# Mutating a minibinder against a SUI1 domain

The binder covered two helices and neighbouring loops and strands of a SUI1 domain-containing protein from Dinophyceae, a surface with a hydrophobic middle and charged edges.

Target: MDFAGFEGGGGFDKSDADSNKVHIRMQQRNGRKSWTTVAGFPESVRLPKTGTVLAVDFDKILRALKKTFKTNGVLIKDAEHGSVIQLQGDIRKEVAEFLIEVTAIITKDKVMVHGA

Starting 64-residue binder: EEELEKEVEGLSKEIAKILVDLYGEFIKQNPEEYLEIYREYVRRSKKFLRRYLRRKREEKKKKQ

The predicted pose of the binder on its target:
């Protein structure tokens, strides 16, 4: 039970407690430009058309996002939190739309856009 | 208008080339599926880009 402390945090709604979802947040530091973060993307996904299970290639997803939105971005790998994509700007809604409609490897009910 | 469609056309192809590589192992086993997967990503990218880029252009005009 790696999440034994998960229920100790106050203020969780069911939306924040769902660990099976991709979470898209905005971060802003000390008057700096905003950043969009994408976290919780699974290590593999099942493609709906073929049923094929693919390992998620975060570098390719990052490249597609940077190309699409013409912005800077980085991939952060953290042993505790997994792979996190950071993109310059507040493009939370646009990133969610891209992941759902274009890549089609994740459905709307598996994406949470925070603060939008 | 024609500049918008040229950007959509070129960028959608670039995006699709990146995304079809997510299917890399599947395509190695099924090389005939490459064109269908690529065309689908081009189609999806064009639909998204038309909406996104038009929205940005309208926002720019309202600020002027």
């Amino acid at each position: 039970m790696d999440f034994a402390g998960f229920e100790g945090g106050g203020g969780f709604d069911k939306s924040d407690a769902d660990s099976n979802k991709v979470h898209i947040r905005m971060q802003q530091r000390n008057g700096r430009k905003s950043w969009t973060t994408v976290a919780g993307f699974p290590e593999s996904v099942r493609l709906p058309k073929t049923g094929t299970v693919l390992a998620v290639d975060f570098d390719k997803i990052l490249r597609a996002l940077k190309k699409t939105f013409k912005t800077n971005g980085v991939l952060i790998k953290d042993a505790e939190h997994g792979s996190v994509i950071q993109l310059q700007g507040d493009i939370r809604k646009e990133v969610a739309e891209f992941l759902i409609e274009v890549t089609a490897i994740i459905t709307k009910d598996k994406v949470m856009v925070h603060g939008a | 208008e024609e500049e918008l469609e040229k950007e959509v056309e070129g960028l959608s192809k670039e995006i699709a080339k990146i995304l079809v590589d997510l299917y890399g192992e599947f395509i190695k086993q099924n090389p005939e599926e490459y064109l269908e997967i690529y065309r689908e990503y081009v189609r999806r990218s064009k639909k998204f880009l038309r909406r996104y880029l038009r929205r940005k252009r309208e926002e720019k005009k309202k600020k002027q």

All structures and binding outcomes were computed, and none was measured. Each mutant was made from the baseline, the best design up to that point, and compared with it. Mutated residues always belong to the binder, and their contact partners to the target.

## The hydrophobic middle and its charged edges

I15N+D21Y+F48Q replaced Ile15 (against target Thr68 and Phe98), Asp21 (against Lys60) and Phe48 (among Thr68, Phe69, Glu97, Phe98 and Val102). Predicted binding was far weaker. No reliable pose emerged, perhaps because two hydrophobic side chains had turned polar.

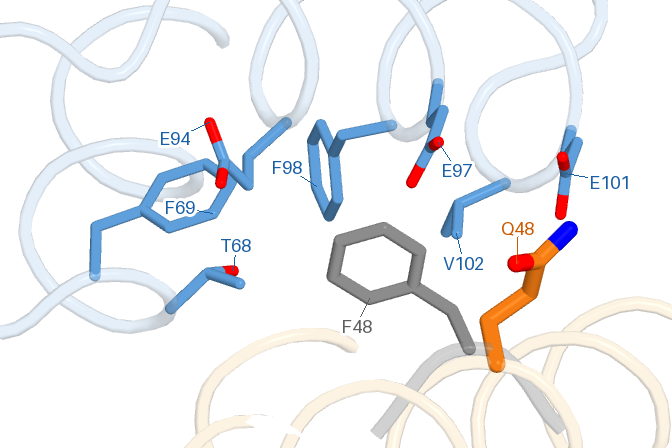
F48Q laid onto the earlier pose near target Phe69 and Phe98, with the old side chain gray, the new orange and the target blue. Each close-up shows one of several predicted models, with close polar atoms joined by dashes; some don't hold up in repeat predictions, and the text doesn't count them.

L22P+F48L+R51Y changed Phe48 again, along with Leu22 (against target Lys60) and Arg51 (salt-bridged to Glu97 and Glu101). Predicted affinity fell sharply. Leu48 missed Thr68 and Phe69, and neither Pro22 nor Tyr51 held a contact. Proline may also have strained the first helix.

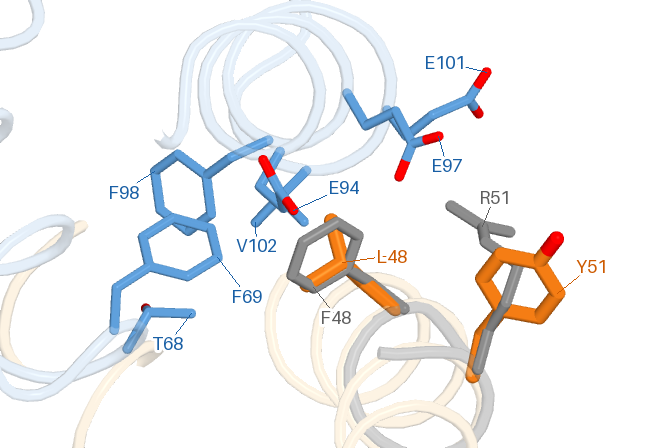
F48L+R51Y near target Phe69, Glu97 and Glu101.

E7D+D21E+E36K altered Asp21 and the salt bridges from Glu7 to target Lys70 and Glu36 to Lys49. The modelled interface became neither stronger nor weaker. Both bridges vanished, but Glu21 formed new ones to Lys60 and Arg63, possibly compensating.

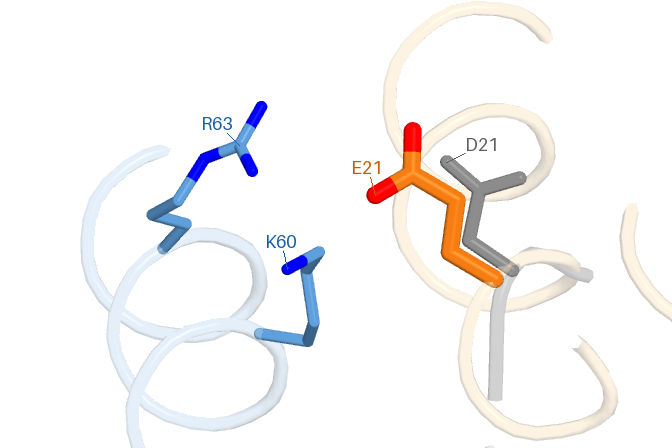
D21E beside target Lys60 and Arg63.

E14F+Y23W+R51Q replaced Glu14 (bridged to target Lys67), Tyr23 (against Leu47) and the doubly bridged Arg51. Predicted binding was on par with the baseline. Phe14 still touched Lys67 and Trp23 added Leu54, so the lost salt bridges were probably dispensable or offset by packing.

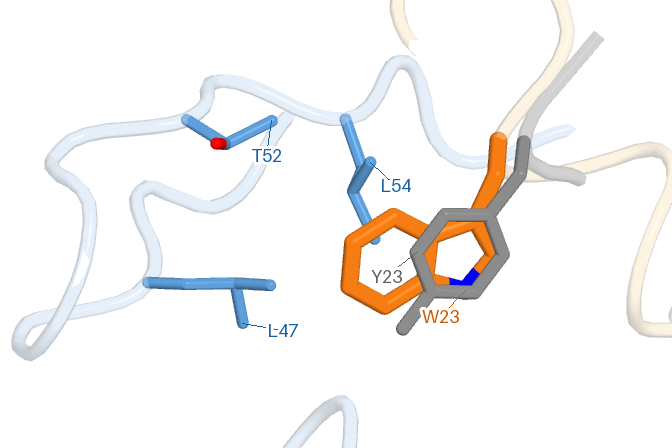
Y23W beside target Leu47, Thr52 and Leu54.

## Along the two target helices

L11W+Y41N+R55N changed Leu11 (against target Lys67), Tyr41 (against Val102 and hydrogen-bonded to the Thr103 backbone) and Arg55 (bridged to Glu97). Predicted affinity went down. Trp11 gained a hydrogen bond to the Lys67 backbone, but Asn41 only grazed Val102 and Asn55 found no partner, losses that apparently counted for more.

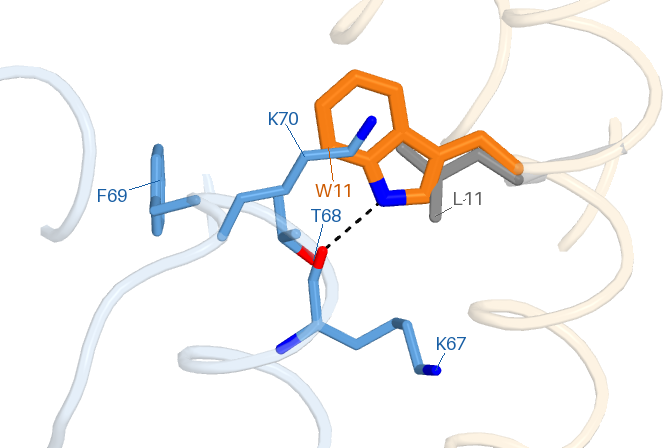
L11W beside target Lys67 and Lys70.

E14M+I15N+I18S altered the first helix at Glu14 (on target Lys67), Ile15 (on Thr68 and Phe98) and Ile18 (on Lys60, Arg63 and Ala64). The computed interface weakened. Met14 kept packing without the salt bridge, Asn15 hydrogen-bonded to Thr68, and Ser18 scarcely reached the target. One polar bond seemed a poor exchange for hydrophobic bulk.

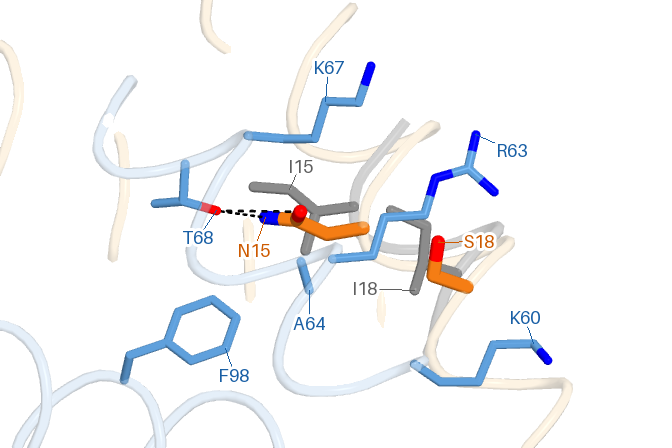
I15N+I18S near target Lys60, Ala64, Thr68 and Phe98.

Y41H+F48Y+R55K made milder changes at Tyr41 (on target Val102 and Thr103), the central Phe48 and Arg55 (bridged to Glu97). Predicted binding roughly matched the baseline. Tyr48 kept most of the ring's contacts and hydrogen-bonded to the Glu94 backbone, His41 bonded to the Val102 backbone, and Lys55 lost the bridge. Retaining both rings probably preserved the fit.

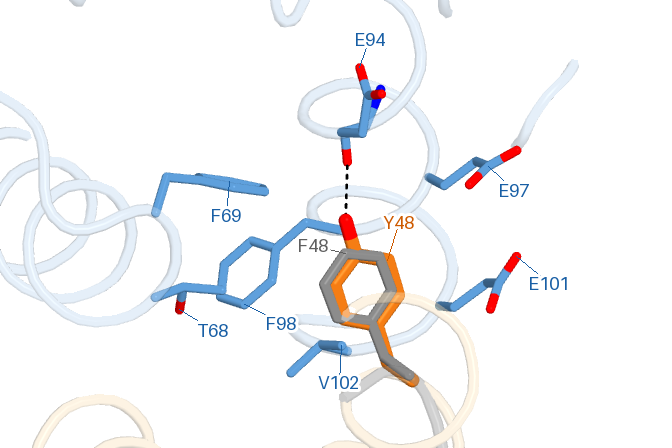
F48Y among target Phe69, Glu94, Phe98 and Val102.

I15V+D21G+K62R changed Ile15 (on target Thr68 and Phe98), Asp21 (on Lys60) and Lys62, which had no lasting contact. Predicted affinity rose, and this mutant became the baseline. Val15 kept only Phe98, Gly21 brushed Lys60, and Arg62 stayed free. These contacts did not explain the gain.

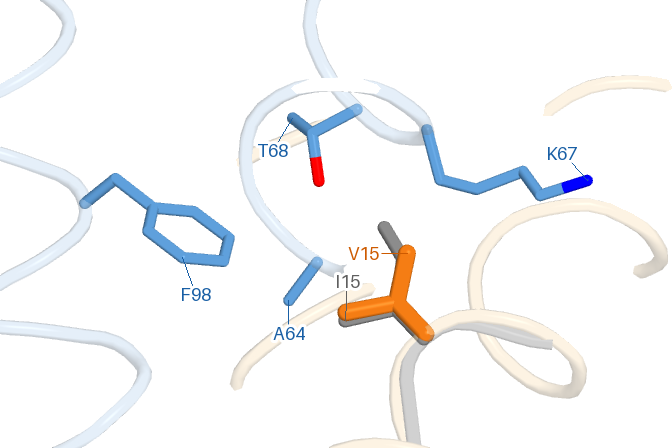
I15V near target Thr68 and Phe98.

V15L+F26L+Y52F replaced Val15 (on target Phe98), Phe26 (now on Lys49 and Thr50) and Tyr52 (on Phe69 and Glu94). The modelled interface became weaker. Phe52 kept both partners, but Leu15 shifted to Ala64 and Lys67, and Leu26 lost the target loop. Either leucine could have been responsible.

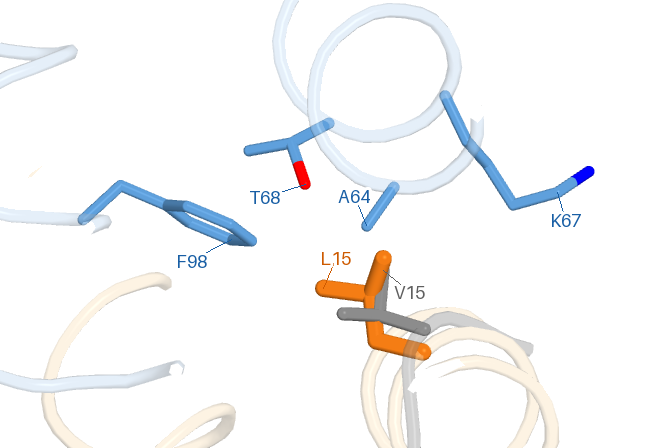
V15L near target Ala64, Lys67 and Phe98.

## The loop side and the central pocket

L19I+L22A+F48L changed Leu19 (on target Ala64 and Thr103), Leu22 (now loosely touching the patch around Lys60 and Ile61) and Phe48 in its pocket. Predicted binding was far weaker. Ile19 moved to Phe98, Ala22 made only glancing contacts, and Leu48 lost Thr68, suggesting a less well filled core.

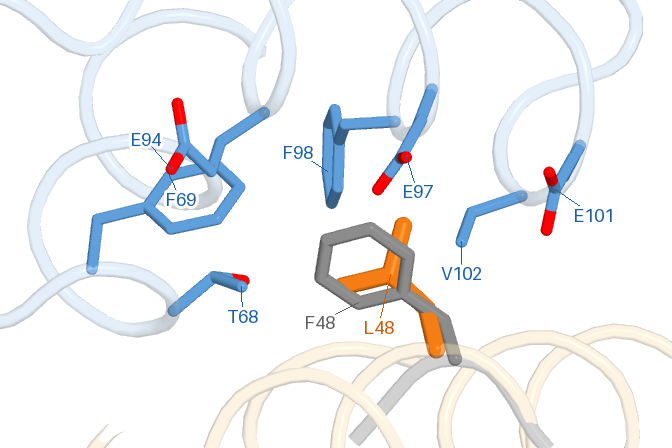
F48L among target Thr68, Phe69, Phe98 and Val102.

V8L+Y23P+S45I replaced Val8 (no stable partner), Tyr23 (on target Leu47 and Thr50) and Ser45 (grazing Val102). Predicted affinity dropped steeply. Ile45 packed against Val102, but Pro23 held nothing, and binder Phe26 and Glu36 lost contacts with the target loop. Proline plausibly distorted the turn after the first helix.

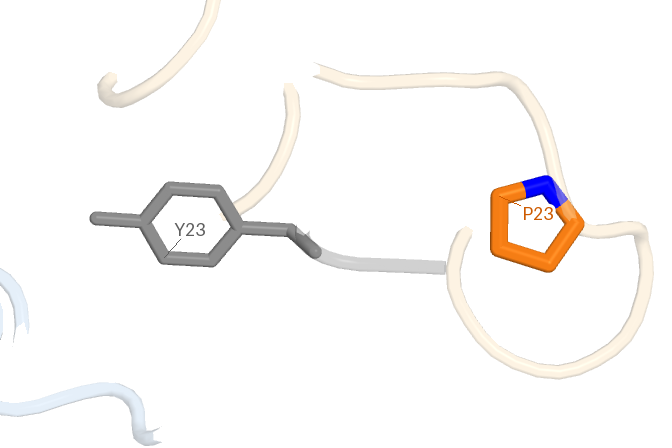
Y23P, with the old binder laid onto the new pose and no target residue close enough to draw.

L22S+E33R+R44Q altered the loosely packed Leu22, Glu33 (bridged to target Lys49) and Arg44 (on Val102 and hydrogen-bonded to the Glu101 backbone). The computed interface weakened. Ser22 stayed marginal, Gln44 kept only Val102, and target Lys49 lost its bridges to binder positions 33 and 36. Arg33 may have repelled that lysine.

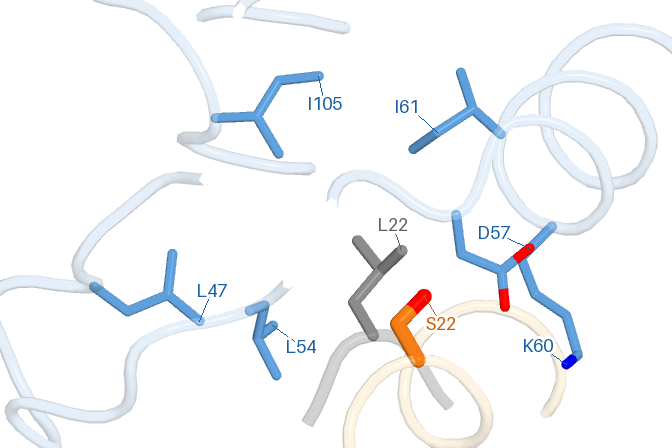
L22S near target Leu54, Asp57 and Lys60.

L22Y+E36R+F48H changed Leu22, Glu36 (bridged to target Lys49) and the pocket residue Phe48. Predicted binding fell far below the baseline. Tyr22 gained packing around Asp57 and Ile105, but Arg36 lost the bridge and His48 retained only Val102. Since an earlier charge reversal at 36 had been tolerated, the smaller, more polar ring was the likelier cause.

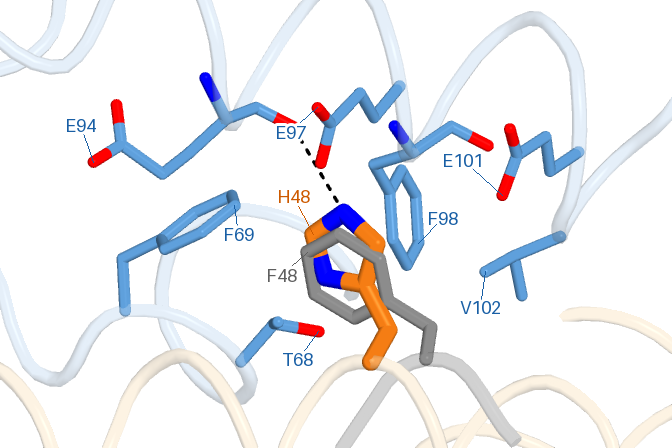
F48H among target Phe69, Phe98 and Val102.

L11F+L22F+F48M exchanged Leu11 (on target Lys67), Leu22 and Phe48 for other hydrophobic residues. Predicted affinity went far down. Phe11 moved to Lys70, Phe22 packed around Lys60 and Ile61, and Met48 missed Thr68 and Glu97. A flexible chain probably substituted poorly for a flat ring.

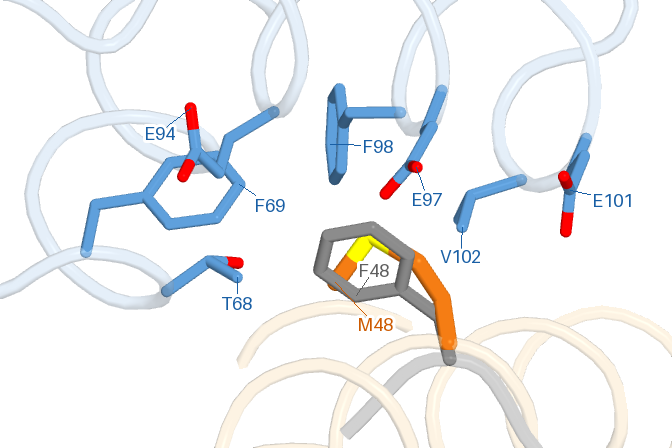
F48M among target Phe69, Phe98 and Val102.

V15G+L19Y+F48Y replaced Val15 (on target Phe98), Leu19 (on Ala64 and Thr103) and Phe48. The modelled interface became much weaker. Gly15 lost contact, and Tyr19 left Ala64 while hydrogen-bonding to the Thr103 backbone. Tyr48 made the same contacts as when it was tolerated, which pointed to the first-helix mutations.

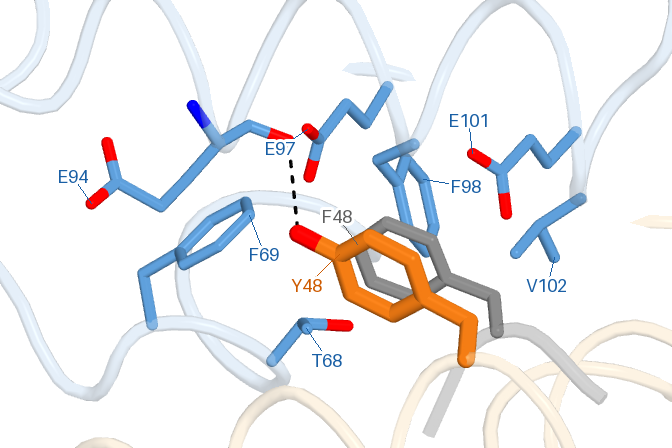
F48Y near target Phe69, Glu94 and Phe98.

## The rim of the interface

E1D+F26Y+K63N changed Phe26 (on target Lys49 and Thr50) and two residues without steady partners, Glu1 and Lys63. Predicted binding was stronger, and this mutant became the baseline. Tyr26 rested on Thr50, while Asp1 and Asn63 stayed free. The contacts offered no clear reason for the improvement.

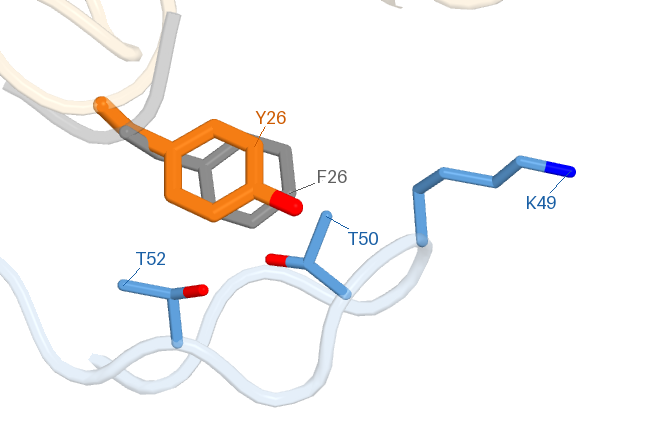
F26Y beside target Lys49, Thr50 and Thr52.

L22Y+I37V+R55A replaced the loosely packed Leu22, Ile37 (grazing target Lys49) and Arg55 (bridged to Glu97). Predicted affinity declined. Tyr22 lay against Asp57 and Lys60, while Val37 and Ala55 held no contact. Lys55 had earlier lost the same bridge without a net cost, so the missing positive charge or the other mutations may have mattered more.

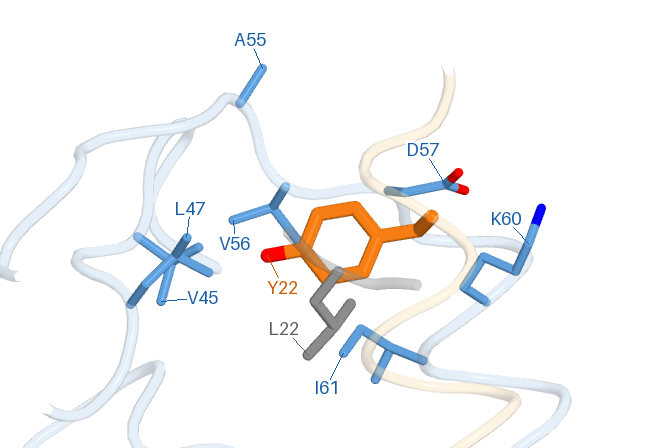
L22Y near target Asp57, Lys60 and Ile61.

## The whole interface

The best design carried I15V+D21G+K62R and E1D+F26Y+K63N, and its predicted binding was far stronger than that of the starting binder.

Final binder: DEELEKEVEGLSKEVAKILVGLYGEYIKQNPEEYLEIYREYVRRSKKFLRRYLRRKREEKKRNQ

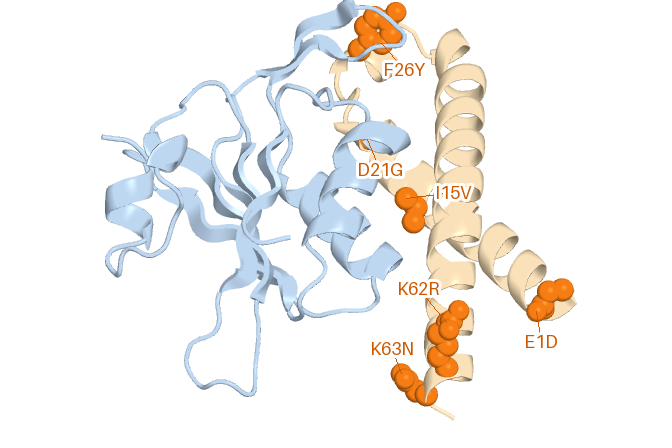
The final complex, with the target pale blue, the binder pale orange and side chains that differ from the start as orange spheres.

Because mutations came in threes, preferences at single positions remained inferences. The predictions favored a six-membered aromatic ring at binder position 48, against target Phe69, Phe98 and Val102. Tyrosine could stand in for phenylalanine, whereas every mutant with glutamine, leucine, histidine or methionine there fared far worse. Around it they favored a β-branched hydrophobic residue at 15, aliphatic Ile18 and Leu19 over target Ala64, a ring at 41 beside target Thr103, and aromatics at 23 and 26 facing target Leu47 and Thr50.

At the edges, the favored designs set glutamates against target Lys49, Lys67 and Lys70, and arginines against Glu97 and Glu101, although individual salt bridges could be traded. The predictions argued against proline at binder positions 22 and 23, small or polar replacements at 15 and 18, and replacing Leu22, even with a ring that touched the target more closely.